# Designing a minibinder for a DUF721 protein

The target is a DUF721 domain-containing protein from Acidobacteriota.

Target sequence: MERMRDVLRNTLGKSLRTLSETDRLAAAWPVVAGSAIASHSQVTAYEEGTVILQVDDPAWRPQLEAMCGRLVGDLKKVAGVSVTGLRFVSGQERPRYTQK

Starting binder: SMSERELRKFFAAVQFDLDKNLNEADERGDSNVESVFDRATAMMGGFFAALSDRDFERFLSMVRRAAKSGKERELAEMLVRKARAAREEVLRAQ

This is the structural model for those sequences.
């Protein structure tokens, strides 16, 4: 008999591994950061180990910078993506569907 | 109203939360799958409550559709039950 824990682990693993690195990080962010931080921030890109976070209230930035080491470690663990740093950008971001 | 892509991203967040809680339970030697769901859905309660009734039911439908075996259906129904309970708890407290 297959244990329900093993079924859960296998099901989660199969589902989460189909996501791109950016999508995994974006989905993991609320889990890592908590609801308060995640309601004012979002992952918008991932570039060579750096997670790009849009933060819409600059008052959160000092707290996020102080937590950076933990956030990097937790994102790496939860999302299963190589993360070496965070970069914070302003609360406004232009759509990415147009090219120059 | 949430797009299908946004709903899939929300479901992925719930799955990462479950995965995190499952790993923590394994580290503690806790074999109780139900407690994994209890802890995961309690953390996500505010996110569930922020969804409209329609989008929440769409999320639950997505959870059920992801189940491909009898045992996966059991897990899906557990998630549905615990997510509803967690959402109602937050809504009642407001």
């Amino acid at each position: 008999m297959e244990r329900m824990r093993d079924v859960l682990r296998n099901t989660l693993g199969k589902s989460l591994r189909t996501l791109s690195e950016t999508d995994r990080l974006a989905a993991a962010w609320p889990v890592v950061a908590g609801s308060a931080i995640a309601s004012h921030s979002q992952v918008t890109a991932y570039e060579e180990g750096t997670v790009i976070l849009q933060v819409d209230d600059p008052a959160w930035r000092p707290q996020l910078e102080a937590m950076c080491g933990r956030l990097v470690g937790d994102l790496k663990k939860v999302a299963g993506v190589s993360v070496t740093g965070l970069r914070f950008v302003s609360g406004q971001e232009r759509p990415r569907y147009t090219q120059k | 109203s949430m797009s299908e892509r946004e709903l899939r991203k929300f479901f992925a967040a719930v799955q990462f939360d479950l995965d995190k809680n499952l790993n923590e339970a394994d580290e503690r030697g806790d074999s109780n799958v139900e407690s994994v769901f209890d802890r995961a859905t309690a953390m996500m309660g505010g996110f569930f409550a922020a969804l409209s009734d329609r989008d929440f039911e769409r999320f639950l439908s997505m959870v059920r559709r992801a189940a491909k075996s009898g045992k996966e259906r059991e897990l899906a129904e557990m998630l549905v039950r615990k997510a509803r309970a967690a959402r109602e708890e937050v809504l009642r407290a407001q």

All structures and outcomes here are computed predictions, not measurements, and real binding may differ.

## 1. Candidate L75Q

L75, in the binder's fourth helix, nestles against target M4, V7 and L8. Is predicted binding increased, decreased or unchanged by L75Q?

Result: Decreased, sharply. The candidate cannot be placed reliably on the target, probably because a polar amide is a poor partner for this hydrophobic patch. The starting design remains the incumbent, the best so far.

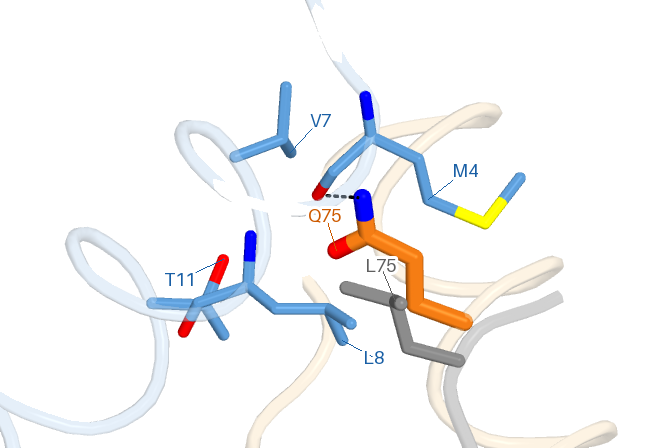
L75Q near target M4, V7, L8 and T11, with the old side chain gray, the new one orange and target residues blue. Each close-up shows one of several predicted models, with close polar atoms joined by dashes; the text goes by what most predictions agree on, which may be fewer bonds.

## 2. Candidate F16Q

F16, in the binder's first helix, lies against target L16, R24, A27, A28, V78 and A79. Would predicted binding be better or worse after F16Q?

Result: Much worse. No dependable arrangement of the complex emerges, and F16 stays. Glutamine presumably cannot cover this largely nonpolar surface as an aromatic ring does.

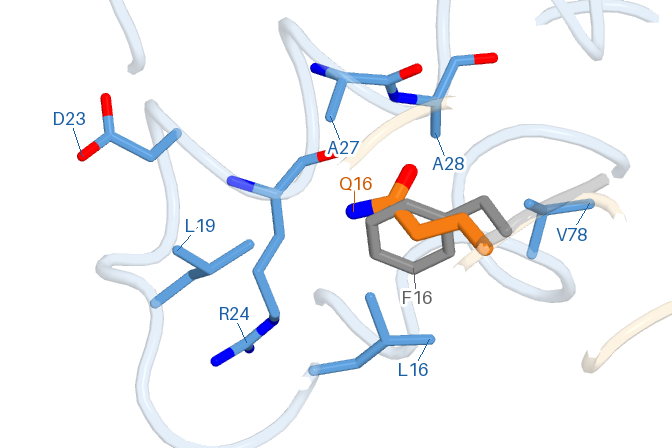
F16Q, overlaid on the earlier design's pose, with target L16, R24, A27, A28 and V78.

## 3. Candidate A12D

Binder A12, in the first helix, only grazes target L16, L19 and A27. True or false: with A12D, the binder is predicted to bind less well than the incumbent?

Result: True, far less well. The modelled complex becomes uncertain, so alanine stays. Even a lightly touching position can be restrictive: aspartate probably forces extra bulk and charge against nonpolar neighbours.

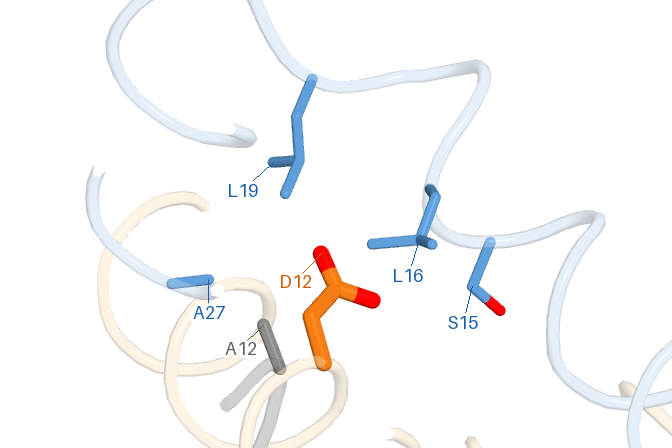
A12D beside target S15, L16, L19 and A27.

## 4. Candidate D19Q

Further along that helix, binder D19 brushes target L12 and L16. Does D19Q leave predicted binding increased, decreased or unchanged?

Result: Increased, greatly, and this candidate becomes the incumbent. Q19 makes only light contact with target L12, G13, L16 and V78, while binder K71 gains a hydrogen bond to the backbone of target E2. The likely benefit is the removal of a negative charge from beside the leucines.

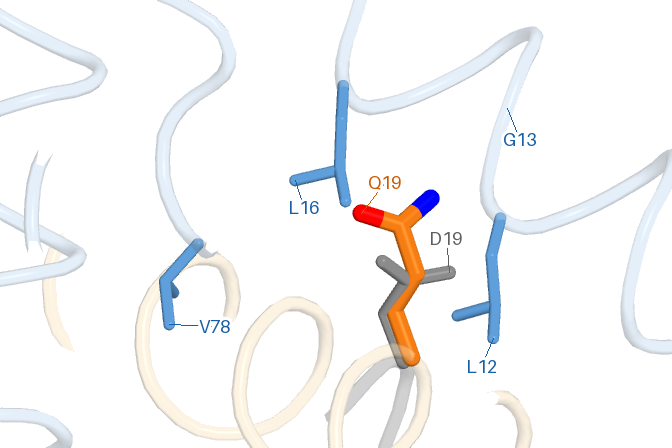
D19Q with target L12, G13, L16 and V78.

## 5. Candidate A13K

Binder A13, in the first helix, rests on target A27. Would the binder be expected to bind better or worse after A13K?

Result: Worse, so the incumbent stands. K13 leans on target P30, and binder R8 gains contacts with target S15 and L19, but binder D17 loses its packing against target V31. A long, charged side chain may fit poorly where the helices come close.

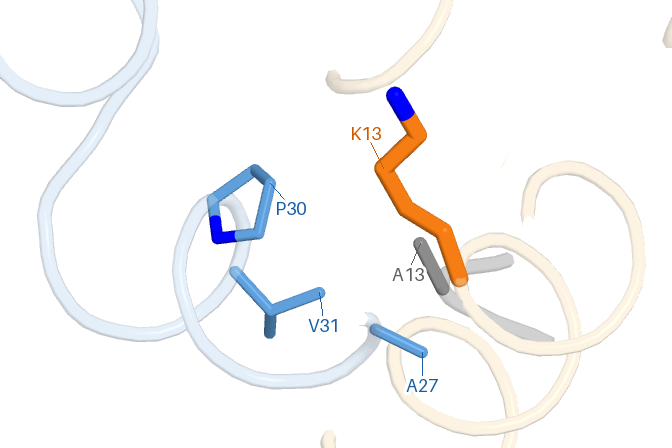
A13K near target A27, P30 and V31.

## 6. Candidate F47D

F47, in the binder's second helix, covers target P30 and S35. True or false: F47D weakens predicted binding relative to the incumbent?

Result: True, by a wide margin, and F47 is retained. D47 finds no lasting partner, and binder E74 loses contact with target M4. A short, charged side chain probably cannot replace the broad ring face that meets the proline.

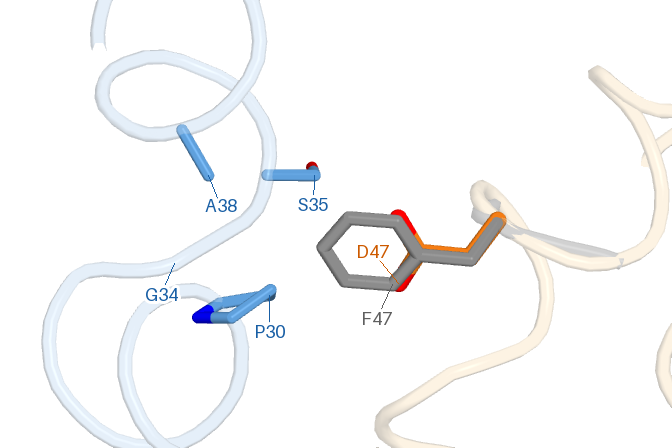
F47D with target P30, G34, S35 and A38.

## 7. Candidate D17A

Binder D17, in the first helix, presses against target V31. Is modelled binding increased, decreased or unchanged with D17A?

Result: Increased, and D17A joins D19Q in the incumbent. A17 hardly reaches V31, but binder Q19 now settles against target L16, and binder F47 adds target G34 and A38. Removing a carboxylate from beside valine may let the surrounding surfaces fit more closely.

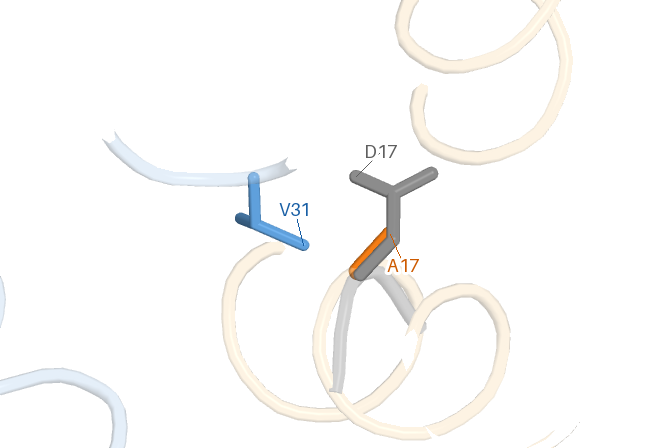
D17A beside target V31.

## 8. Candidate A13S

Binder A13 is the first-helix alanine that sits against target A27. Would predicted binding be better or worse after A13S?

Result: Better, and the replacement is carried forward. S13 hydrogen-bonds to the backbone of target A27, and binder K9 gains contact with target A26. Unlike lysine, serine seems small enough for this spot while offering a bond that alanine's side chain cannot make.

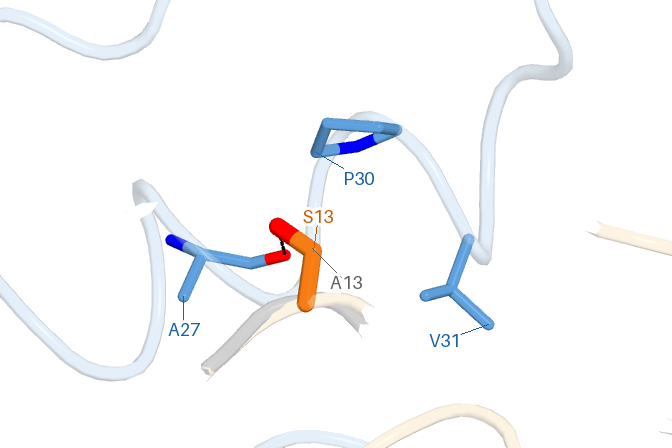
A13S near target A27, P30 and V31.

## 9. Candidate Q19S

In the incumbent's first helix, Q19 skims target L12, G13, L16 and V78. True or false: with Q19S, the binder is expected to bind less well?

Result: False; it should bind about as well, and Q19 stays. S19 lightly touches target L12 and L16. This supports the inference that losing aspartate's charge matters more than gaining glutamine in particular.

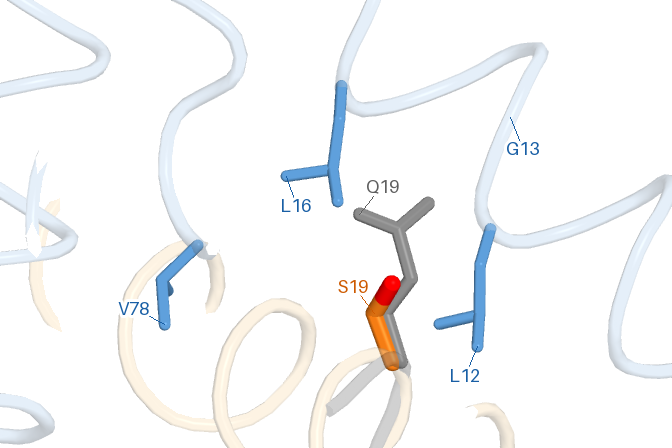
Q19S with target L12, G13, L16 and V78.

## 10. Candidate A17Y

Binder A17, in the first helix, just reaches target V31. Is predicted binding increased, decreased or unchanged by A17Y?

Result: Decreased, so alanine remains. Y17 lies against target P30 and V31 and hydrogen-bonds to the P30 backbone, yet binder K9 and K20 lose their respective contacts with target A26 and V78. The bulky ring may gain local contacts at the expense of the whole helix's fit.

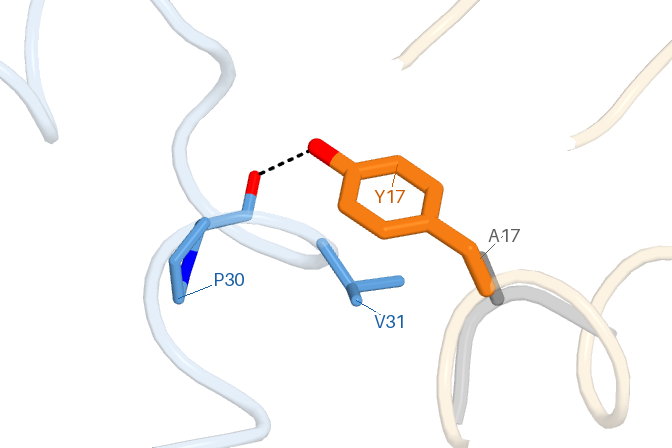
A17Y beside target P30 and V31.

## 11. Candidate E4K

E4, near the start of the binder's first helix, has no consistent target contact. Would modelled binding be better or worse after E4K?

Result: Neither, it should be similar, and the incumbent holds. K4 also lacks a regular partner, which probably explains why reversing the charge matters so little.

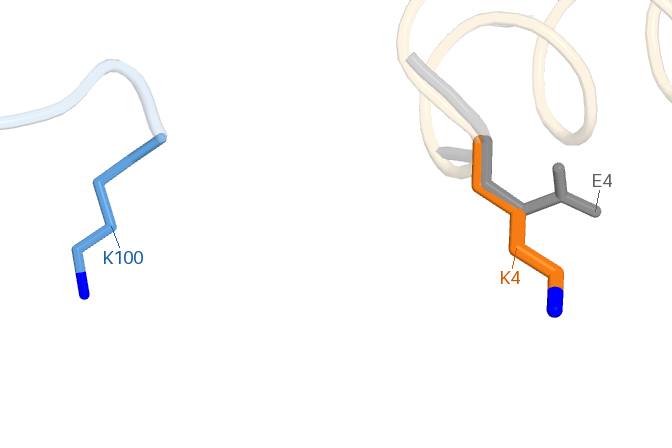
E4K with target K100.

## 12. Candidate E72K

Binder E72, in the fourth helix, hydrogen-bonds to target T11. True or false: E72K lowers predicted affinity?

Result: False; predicted affinity is about the same, and E72 is kept. K72 merely brushes target V7 and T11, and binder F47 loses contact with target G34. The hydrogen bond appears dispensable, perhaps because water can satisfy the threonine instead.

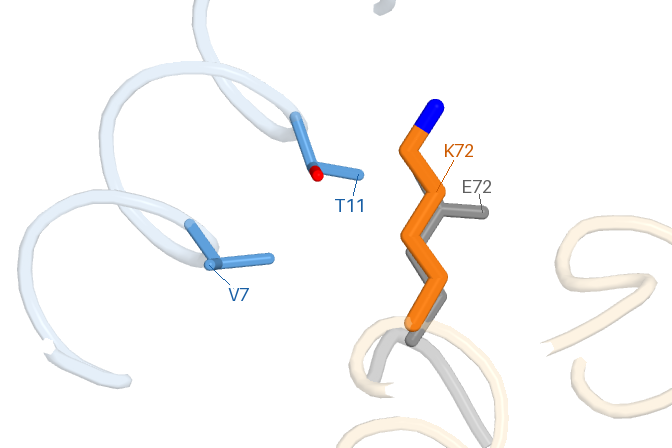
E72K near target V7 and T11.

## 13. Candidate F16Q

With D19Q, D17A and A13S now around it, binder F16 still meets target L16, R24, A27, A28, V78 and A79. Does F16Q leave predicted binding increased, decreased or unchanged in this setting?

Result: Decreased, though less severely than before, and F16 stays. Q16 contacts target L16, A27, A28 and V78 and hydrogen-bonds to the R24 backbone. Binder S13 gains packing against target A27, while binder K9 loses target A26. The improved surroundings may hold the complex together without fully compensating for the ring.

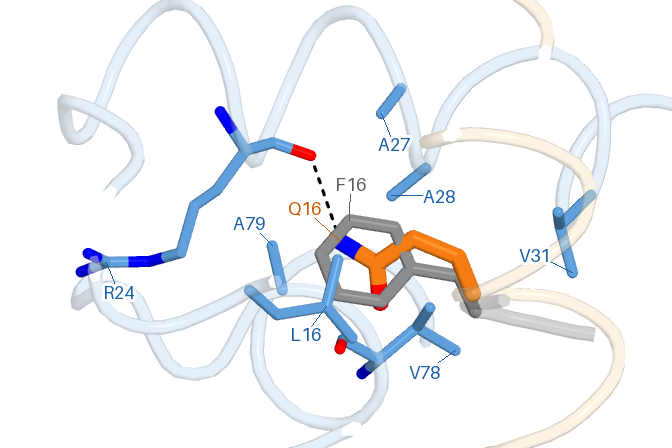
F16Q among target L16, R24, A27, A28, V78 and A79.

## 14. Candidate K71D

Binder K71, in the fourth helix, lies along target M4 and V7 and hydrogen-bonds to the E2 backbone. Would predicted binding be better or worse after K71D?

Result: Neither, so K71 remains. D71 keeps the M4 and V7 contacts and trades the hydrogen bond for a salt bridge with target R3. Binder K20 and F47 lose target V78 and G34, respectively, so gains and losses may cancel.

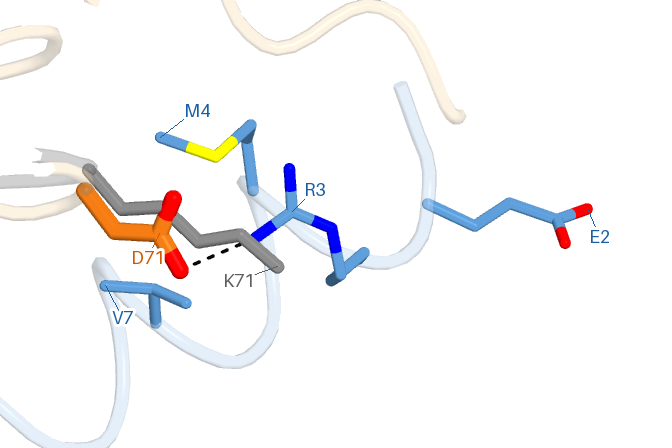
K71D with target E2, R3, M4 and V7.

## 15. Candidate R5Y

Binder R5, early in the first helix, makes glancing contact with target D23. True or false: with R5Y, predicted binding falls below the incumbent's?

Result: False; it is comparable, and the replacement is not adopted. Y5 rests against and hydrogen-bonds to target D23, and binder R8 bonds to target S15. Binder K9 and K20 lose target A26 and V78, possibly offsetting those additions.

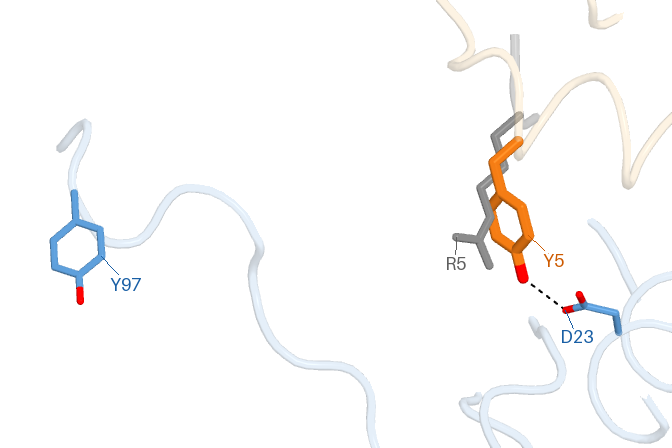
R5Y near target D23 and Y97.

## 16. Candidate F16Y

The ring of binder F16 spans target L16, R24, A27, A28, V78 and A79. Is computed binding increased, decreased or unchanged by F16Y?

Result: Essentially unchanged, and F16 stays. Y16 touches the same residues. The backbone of binder D30 gains a hydrogen bond to target R5, while binder K9 and K20 lose target A26 and V78. Set beside the glutamine candidates, this suggests that the aromatic ring is what counts.

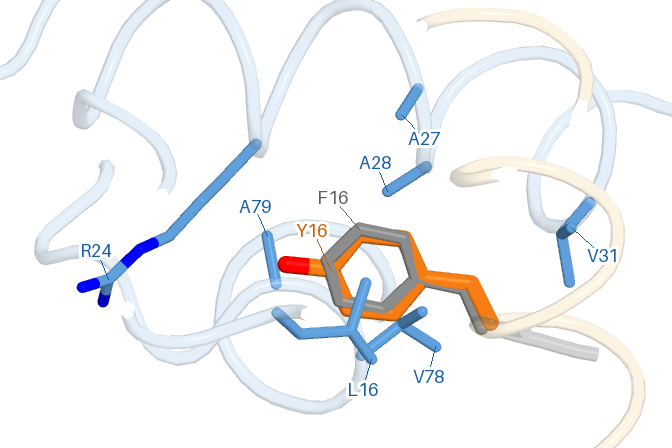
F16Y among target L16, R24, A27, A28, V78 and A79.

## 17. Candidate K9L

Binder K9, in the first helix, leans on target A26. Would the binder be expected to bind better or worse after K9L?

Result: Neither, it should be similar, and the incumbent stands. L9 contacts target D23 instead, and binder K20 loses target V78. These lysine contacts seem to contribute little on their own.

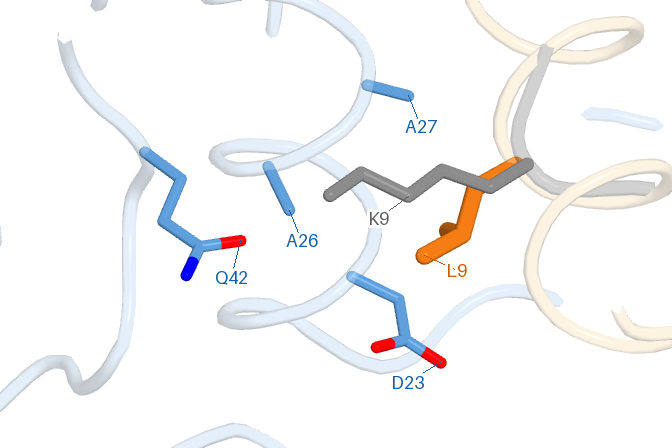
K9L with target D23, A26, A27 and Q42.

## The final design and what the target wants

The best design overall carries A13S, D17A and D19Q. It has a confidently modelled interface and is predicted to bind far better than the start.

Final sequence: SMSERELRKFFASVQFALQKNLNEADERGDSNVESVFDRATAMMGGFFAALSDRDFERFLSMVRRAAKSGKERELAEMLVRKARAAREEVLRAQ

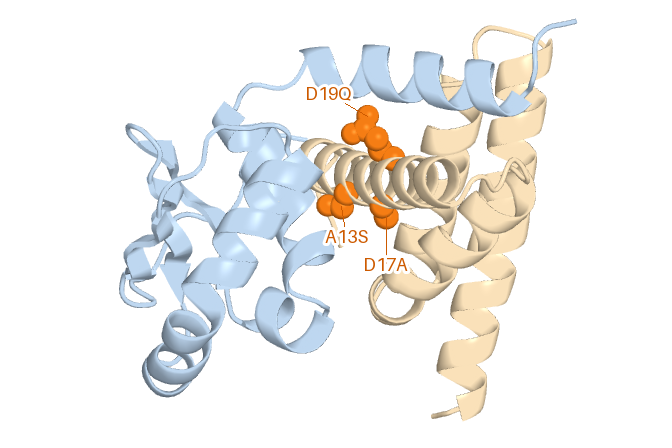
The whole final complex, with the target pale blue, the binder pale orange and side chains that differ from the start as orange spheres.

The predictions favor a binder anchored by hydrophobic side chains. Binder position 16 calls for an aromatic ring, phenylalanine or tyrosine, against target L16, A27, A28, V78 and A79. Binder F47 covers the surface around target P30, and binder L75 meets target M4, V7 and L8. Glutamine at 16 or 75 and aspartate at 47 all reduce predicted binding.

Along the binder's first helix, the predictions favor uncharged, mostly small residues: alanine at 12 and 17, serine at 13 to bond with the target backbone, and glutamine or serine at 19. They argue against aspartate at 12, 17 or 19, lysine at 13 and tyrosine at 17.

Binder positions 4, 5, 9, 71 and 72 tolerate the replacements tried. Other contacts, including the salt bridges from binder D26 to target R5 and R9, persist but go untested. Overall, the predictions favor keeping the anchors and clearing negative charge away from the target's nonpolar face over simply adding contacts.